A loop tyrosine, flanked by small nonpolar side chains and a glutamine, marked the site studied on the molybdopterin synthase sulfur carrier subunit from Chloroflexota. The binder was a nanobody. All structures and binding outcomes were predicted computationally, and none was measured experimentally.

Target: MHLPAFCTPFGIIGGHQPPSRRVVLNITLRLFAGYRERVGQSVLELTMPDGATVGSVAQMVFERYPGLIGTPNALVIAVNQEYQQHDYALSDGDEVALIPPVSGGRDD

Starting nanobody: QVQLVESGGGLVQVGGSLRLSCVVSGSTFSDYGVGWYRQAPGKRREMVADIFDDDTAVYAGSVKGRFTISRDNAKKTSYLQMNNVKPEDTGVYYCRLFDDNYYWGQGTQVTVSS

In silico complex, binder last:
């Protein structure tokens, strides 16, 4: 059953659909320990541009929340419970965890 | 003062299993995250797994699906269950307790043999 000639996204064989809306990623950000305390939340919902990487999330978070311990370039980050490098490309719905840096301690 | 003691290491055959323990004293254990690291001879210490105070766990890609980190706050202990071990898992395993200040244990040796 096809819809009438009203412009709809379906019902025309061999036709086209208009491009969908903007391409953004919805990311769940998890914060722990001192990061959770400084931000005031343990979970944030973020919207990032398509093509965003782990590194781009780190940069955005440090820009939005000045005073987090560490630097965005050196931050350890996990995606969906797995450590990832900063050039790792994110997907819509990814859960991103910022791992607070290990402050100065014994190297044994 | 805070002290951490790793145990449970030893010789294990490829494909086998071991369970490591990290017992913590001198702290409010439940307030901290716990991490496991390993170091093979001549290599840098690498992250293996972390478990946070809300029991969220994260893993290195090389161990995900084979290792499971857990914690028991009543016993002030973290466990690292190592399954289907491979030769590259050989090394000294360390635990740590972390926040703004962190503490390391002395390590426990794991040797994977064929």
């Amino acid at each position: 059953m096809h819809l009438p000639a009203f412009c709809t996204p379906f019902g025309i064989i061999g036709g086209h659909q208009p491009p969908s809306r903007r391409v953004v990623l919805n990311i769940t950000l998890r914060l722990f320990a001192g990061y959770r305390e400084r931000v005031g939340q343990s979970v944030l919902e973020l919207t990032m541009p398509d093509g965003a990487t782990v590194g781009s999330v780190a940069q955005m978070v440090f820009e939005r929340y000045p005073g987090l311990i560490g630097t965005p370039n050196a931050l350890v980050i996990a995606v969906n419970q797995e450590y990832q490098q900063h050039d790792y490309a994110l997907s819509d719905g990814d859960e991103v965890a910022l791992i607070p840096p290990v402050s100065g301690g014994r190297d044994d | 003062q805070v002290q951490l003691v790793e145990s449970g290491g030893g010789l294990v055959q490829v494909g086998g299993s071991l369970r490591l323990s990290c017992v913590v004293s001198g702290s409010t254990f439940s307030d901290y995250g716990v991490g496991w690291y390993r170091q093979a001879p001549g290599k840098r210490r690498e992250m293996v797994a972390d478990i946070f105070d809300d029991d969220t766990a994260v893993y290195a890609g090389s161990v995900k699906g084979r290792f499971t980190i857990s914690r028991d706050n009543a016993k002030k202990t973290s466990y690292l269950q190592m399954n289907n071990v491979k030769p590259e898992d050989t090394g000294v395993y360390y635990c740590r307790l972390f926040d703004d200040n962190y503490y390391w244990g002395q390590g426990t040796q794991v040797t994977v043999s064929s």

Numbering is sequential along each chain, without an antibody scheme, and residues are the binder's unless marked as the target's. Initially, D50 and the Y59 backbone in CDR2 hydrogen-bonded to target Y83, while F52 and V58 made nonpolar contacts nearby. D53 and D54 formed salt bridges with target R36 and R30, respectively, and CDR3 lay along the target's C-terminal tail. Each design was built on the reference, the best design up to that point.

## Design 1

D50G + Y102L ranked worse than the starting design. G50 kept a backbone hydrogen bond to target Y83 but lost the side-chain bond and packing. Y102 had rested against target S103 and G104, whereas leucine only grazed the tail further along. The binder shifted, gaining some nonpolar contacts but separating T56 from target R30 and F32.

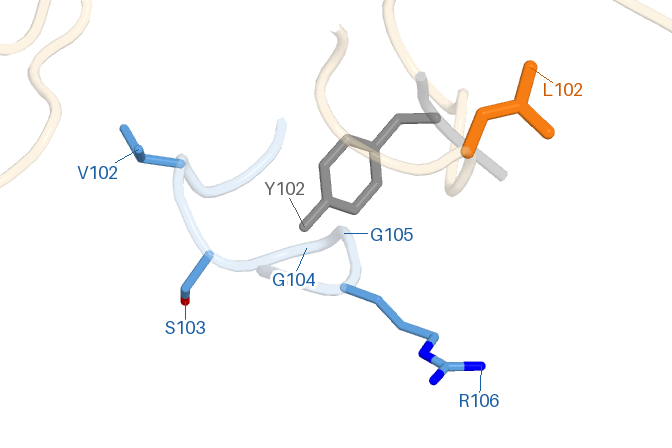
Y102L beside target V102 to R106, with the old side chain in gray, the new one in orange and target residues in blue. These views use one predicted model apiece and draw its polar contacts as dashes; the text counts only contacts that most of the models share.

## Design 2

D50N + F52L + A57S was a far poorer predicted binder. No reliable complex emerged, so new contacts could not be read. Possible costs were the loss of the carboxylate facing target Y83 and of the aromatic ring against target F32 and I99. A57 had scarcely reached target Q81.

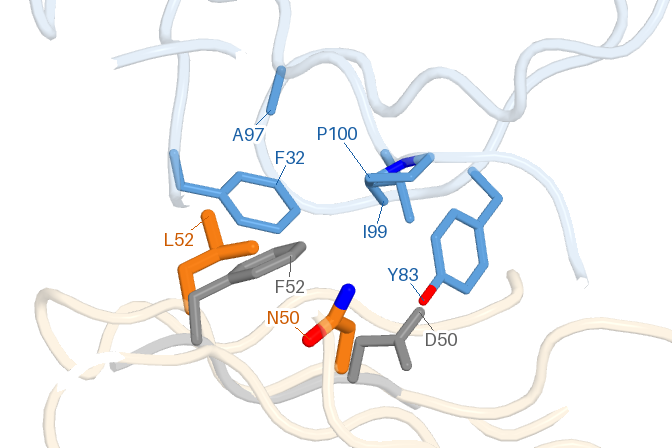
F52L and D50N with target F32, Y83 and I99.

## Design 3

A57I + D100E + N101S came out behind in the prediction. Like alanine, I57 only brushed target Q81. E100 lost the aspartate's marginal contact with target S103, position 101 stayed off the target, and V58 gained contact with target E82. These small differences did not explain the decline.

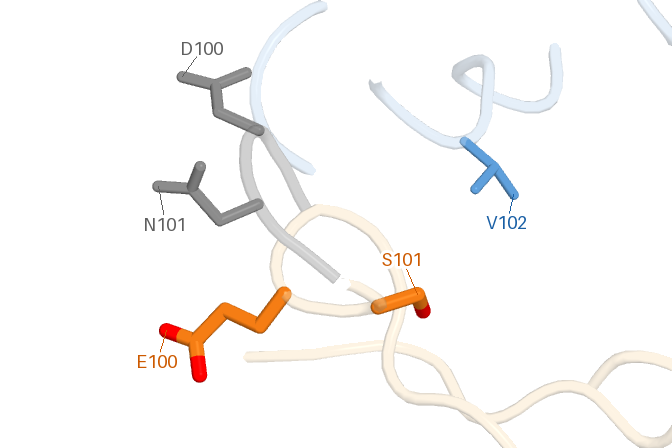
D100E and N101S near target V102, with the old binder superposed on the new pose.

## Design 4

D54L + D99T ranked far worse, and its placement on the target was uncertain. Leucine could not replace the salt bridge from D54 to target R30, a plausible cause. However, D99, which lightly touched target A33, P101 and S103, changed too.

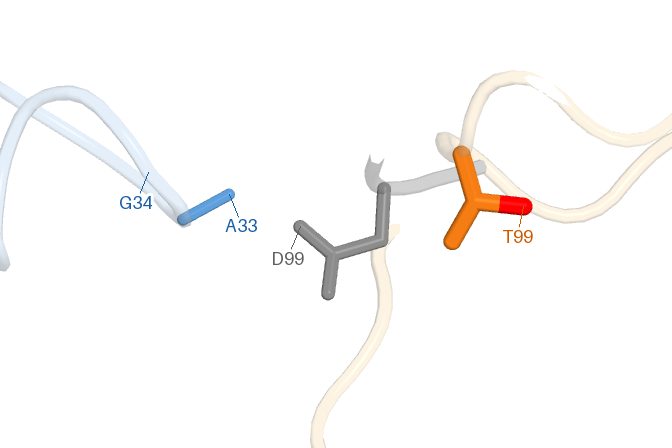
D99T near target A33 and G34, with the variant superposed on the earlier pose.

## Design 5

T56D + V58G + D99Y was far inferior by the score and gave no dependable pose. T56 had hydrogen-bonded to target R30 and lain against target F32. Glycine removed the side chain that covered target A78, Q81 and Y83, and may also have loosened CDR2. Neither effect could be separated from the added bulk at position 99.

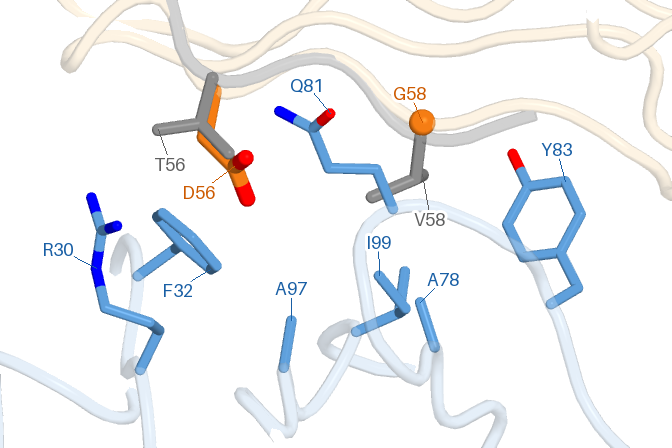
T56D and V58G with target R30, F32, A78, Q81 and Y83, with the variant superposed on the earlier pose.

## Design 6

G33R + V58F ranked better and became the reference. In CDR1, where glycine had made no lasting contact, R33 donated a hydrogen bond to the backbone of target P100. F58 retained valine's partners and also reached target F32, A97 and I99, suggesting that the ring filled a nonpolar patch that valine had only partly covered. F52 gained contact with target P100. Either mutation, or both, could have produced the gain.

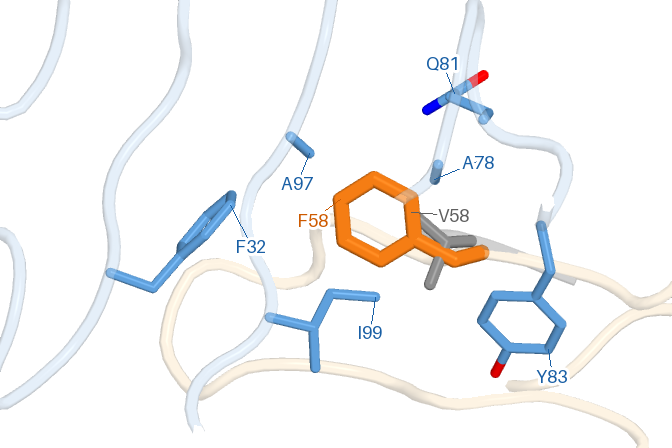
V58F among target F32, A78, Q81, Y83, A97 and I99.

## Design 7

D50G + Y102S was expected to be a much weaker binder than design 6, and no convincing complex was found. In the reference, Y102 merely skimmed target G105 and R106, whereas D50 was hydrogen-bonded to target Y83. As in design 1, removing the aspartate side chain was a likely cost, though again position 102 changed with it.

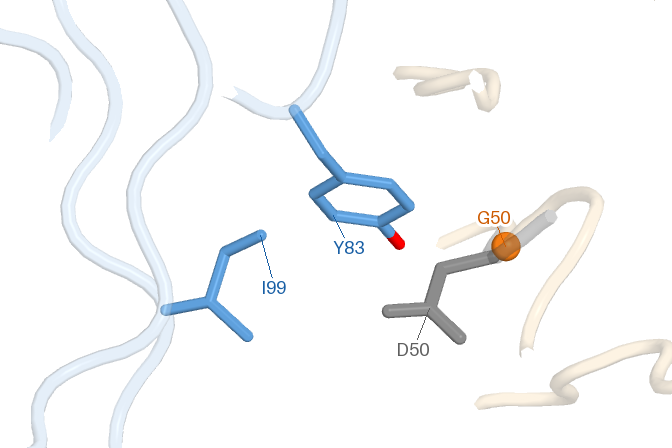
D50G beside target Y83 and I99.

## Design 8

R33A + F98S was a poorer predicted binder. Alanine could not make arginine's hydrogen bond to the target P100 backbone. In CDR3, the packing of F98 against target V102 dwindled to a light touch with serine. The two losses could not be weighed separately.

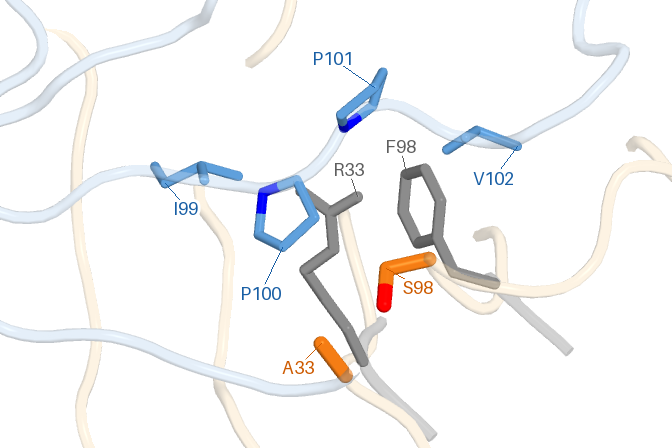
F98S and R33A beside target I99 to V102.

## Design 9

D54N + R96F came out far behind in the prediction. Asparagine, similar in size to aspartate but neutral, lost the salt bridge and only grazed target R30 and F32. F96 gave up arginine's faint contact with target V102, and framework M47 left target V76. Together with design 4, this suggested that the negative charge at position 54 mattered.

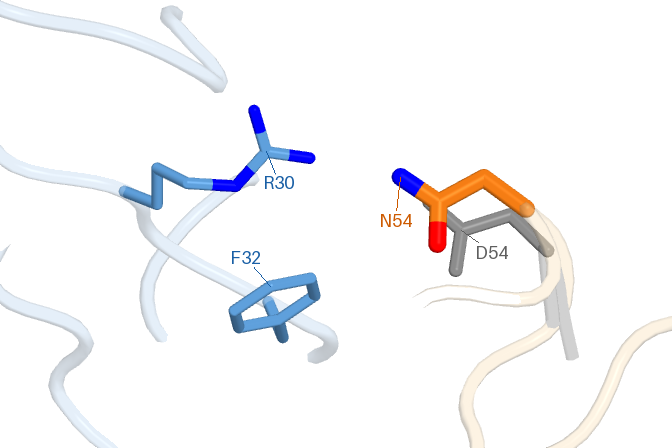
D54N with target R30 and F32.

## Design 10

R33M + N101D ranked far worse, with no trustworthy pose. Methionine is long like arginine but cannot donate a side-chain hydrogen bond to the target P100 backbone. N101 had made no stable contact, although a new charge there could have disturbed CDR3.

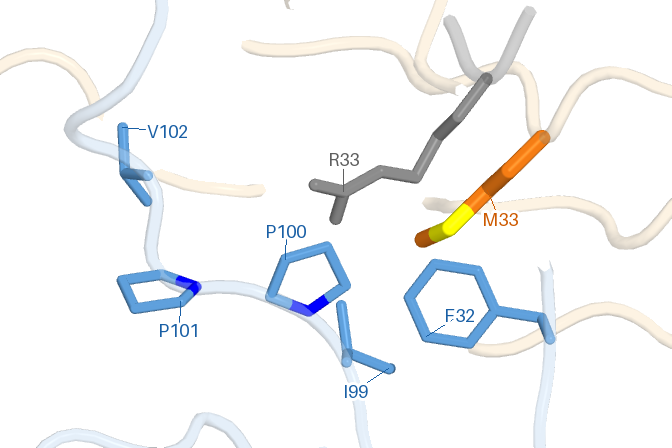
R33M near target F32 and I99 to V102.

## Design 11

D50Y + Y59E + Y103W was a much poorer predicted binder and could not be placed reliably. A large ring at position 50 may have crowded target Y83. Y59 had bonded backbone to backbone with target Q81 and Y83, which glutamate could in principle also do, and Y103 had no persistent target contact.

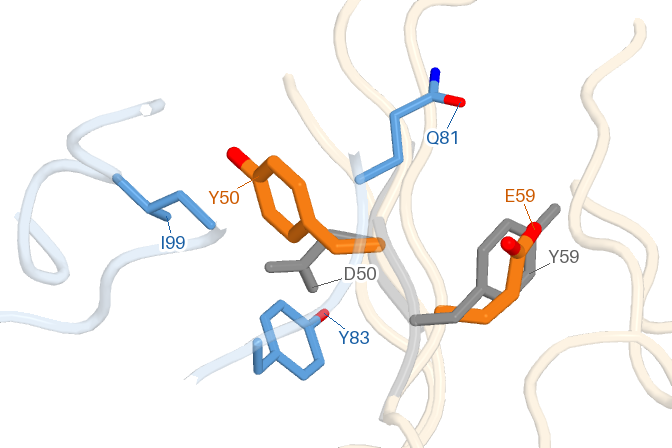
D50Y and Y59E with target Q81, Y83 and I99, with the variant superposed on the earlier pose.

## Design 12

T56S + A57T + D100Y was superior by the score and replaced design 6 as the reference. S56 preserved the hydrogen bond to target R30 and the contact with target F32, so threonine's methyl group appeared dispensable. Where alanine had hardly met target Q81, T57 hydrogen-bonded to it through both backbone and side chain. The similarly branched isoleucine of design 3 had not, pointing to a role for the hydroxyl. Y100 exchanged aspartate's hydrogen bond to target S103 for packing against target R106. No mutation could be credited alone.

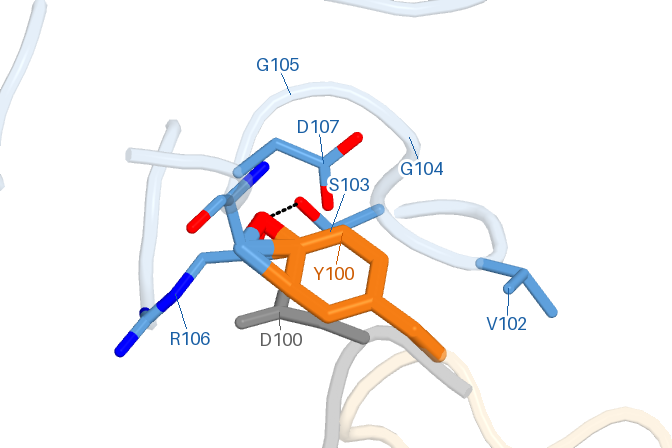
D100Y beside target V102 to D107, including R106.

## Design 13

F98S + Y102D came out ahead of design 12 in the prediction and became the reference. Both CDR3 positions lay against target V102 before and after, so the contacts left the gain unexplained. Neither aromatic ring was needed in this background. The return of F98S also hinted that R33A had been the costly mutation in design 8, although the backgrounds differed.

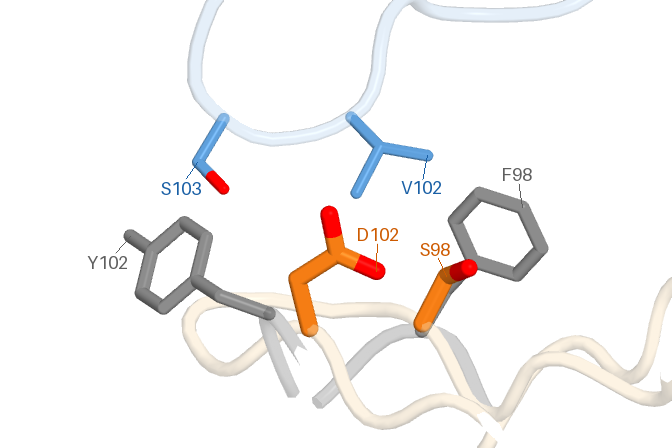
Y102D and F98S near target V102 and S103, with the old binder superposed on the new pose.

## Design 14

D50E + D102T ranked far worse than design 13. Glutamate kept the charge and a hydrogen bond to target Y83, but the backbone bond was lost, perhaps because the longer side chain altered the spacing. T102 only brushed target V102, S103 and G105, whereas aspartate had sat against V102.

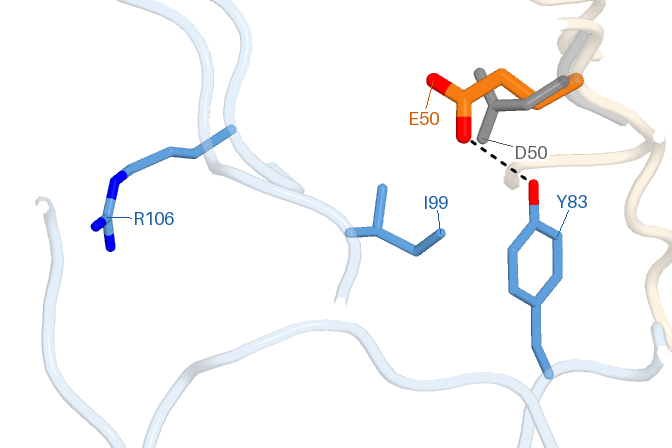
D50E with target Y83, I99 and R106.

## Design 15

F58M + D102T was expected to be a far weaker binder. Methionine covered most of phenylalanine's patch but missed target I99, and F52 lost target P100. A flexible chain may have filled this space less well than a flat ring. However, T102 again made little contact with target V102, and this shared mutation could have driven the decline both here and in design 14.

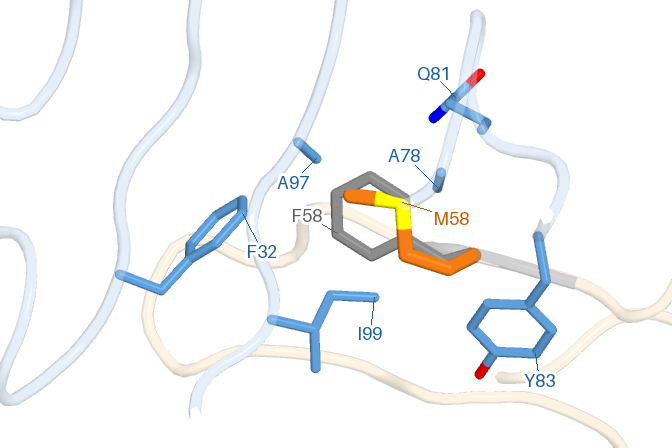
F58M among target F32, A78, Q81, Y83, A97 and I99.

## Design 16

D53E + S98N was inferior by the score. E53 retained the salt bridge to target R36, while N98 had only a marginal contact with target V102, against which serine had packed. Poorer fit at position 98 or glutamate's extra flexibility could have been responsible.

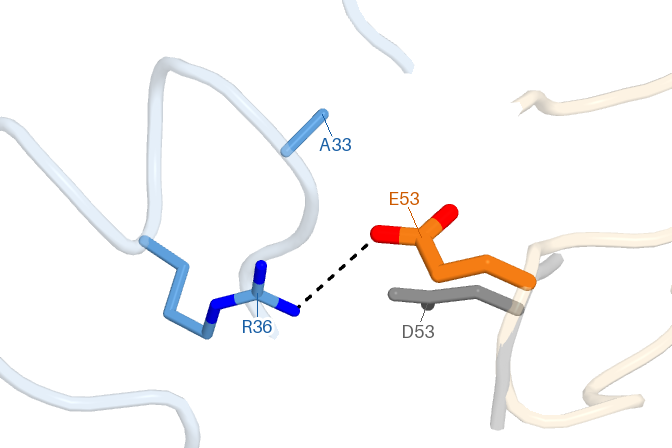
D53E with target A33 and R36.

## Final design and preferences of the target

Design 13 was the best overall, carrying G33R + T56S + A57T + V58F + F98S + D100Y + Y102D. It ranked far better than the start, and its interface was predicted with confidence.

Final nanobody: QVQLVESGGGLVQVGGSLRLSCVVSGSTFSDYRVGWYRQAPGKRREMVADIFDDDSTFYAGSVKGRFTISRDNAKKTSYLQMNNVKPEDTGVYYCRLSDYNDYWGQGTQVTVSS

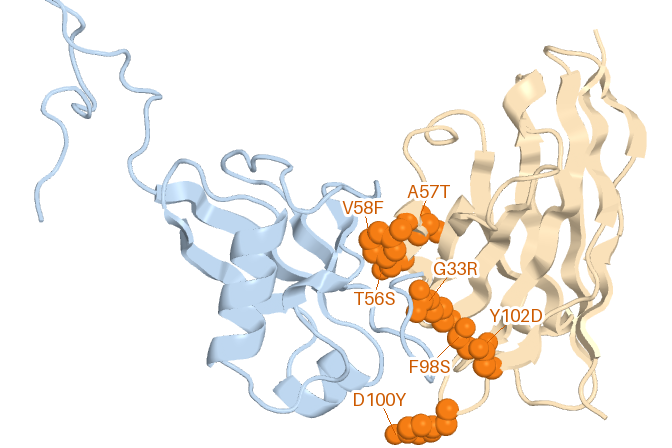
The final complex, with the target in pale blue, the binder in pale orange and side chains differing from the start as orange spheres.

The predictions favored an interface carried mainly by CDR2. Aromatic F52 and F58 covered the nonpolar patch around target F32, A78, A97 and I99, with framework M47 against target V76 and Y83. Around this core, D50 hydrogen-bonded to target Y83, D53 and D54 paired with target R36 and R30, and the Y59 backbone met target Q81 and Y83. Small hydroxyl residues at 56 and 57 suited target R30 and Q81. Outside CDR2, the predictions favored arginine at 33 to reach the target P100 backbone, and compact S98 and D102 beside target V102.

Changes to avoid, by the same predictions, were replacing D50 even conservatively, neutralizing D54, removing R33, substituting smaller or nonaromatic residues for F52 or F58, and placing threonine at 102. Because every design combined mutations, these preferences remained inferences rather than isolated effects.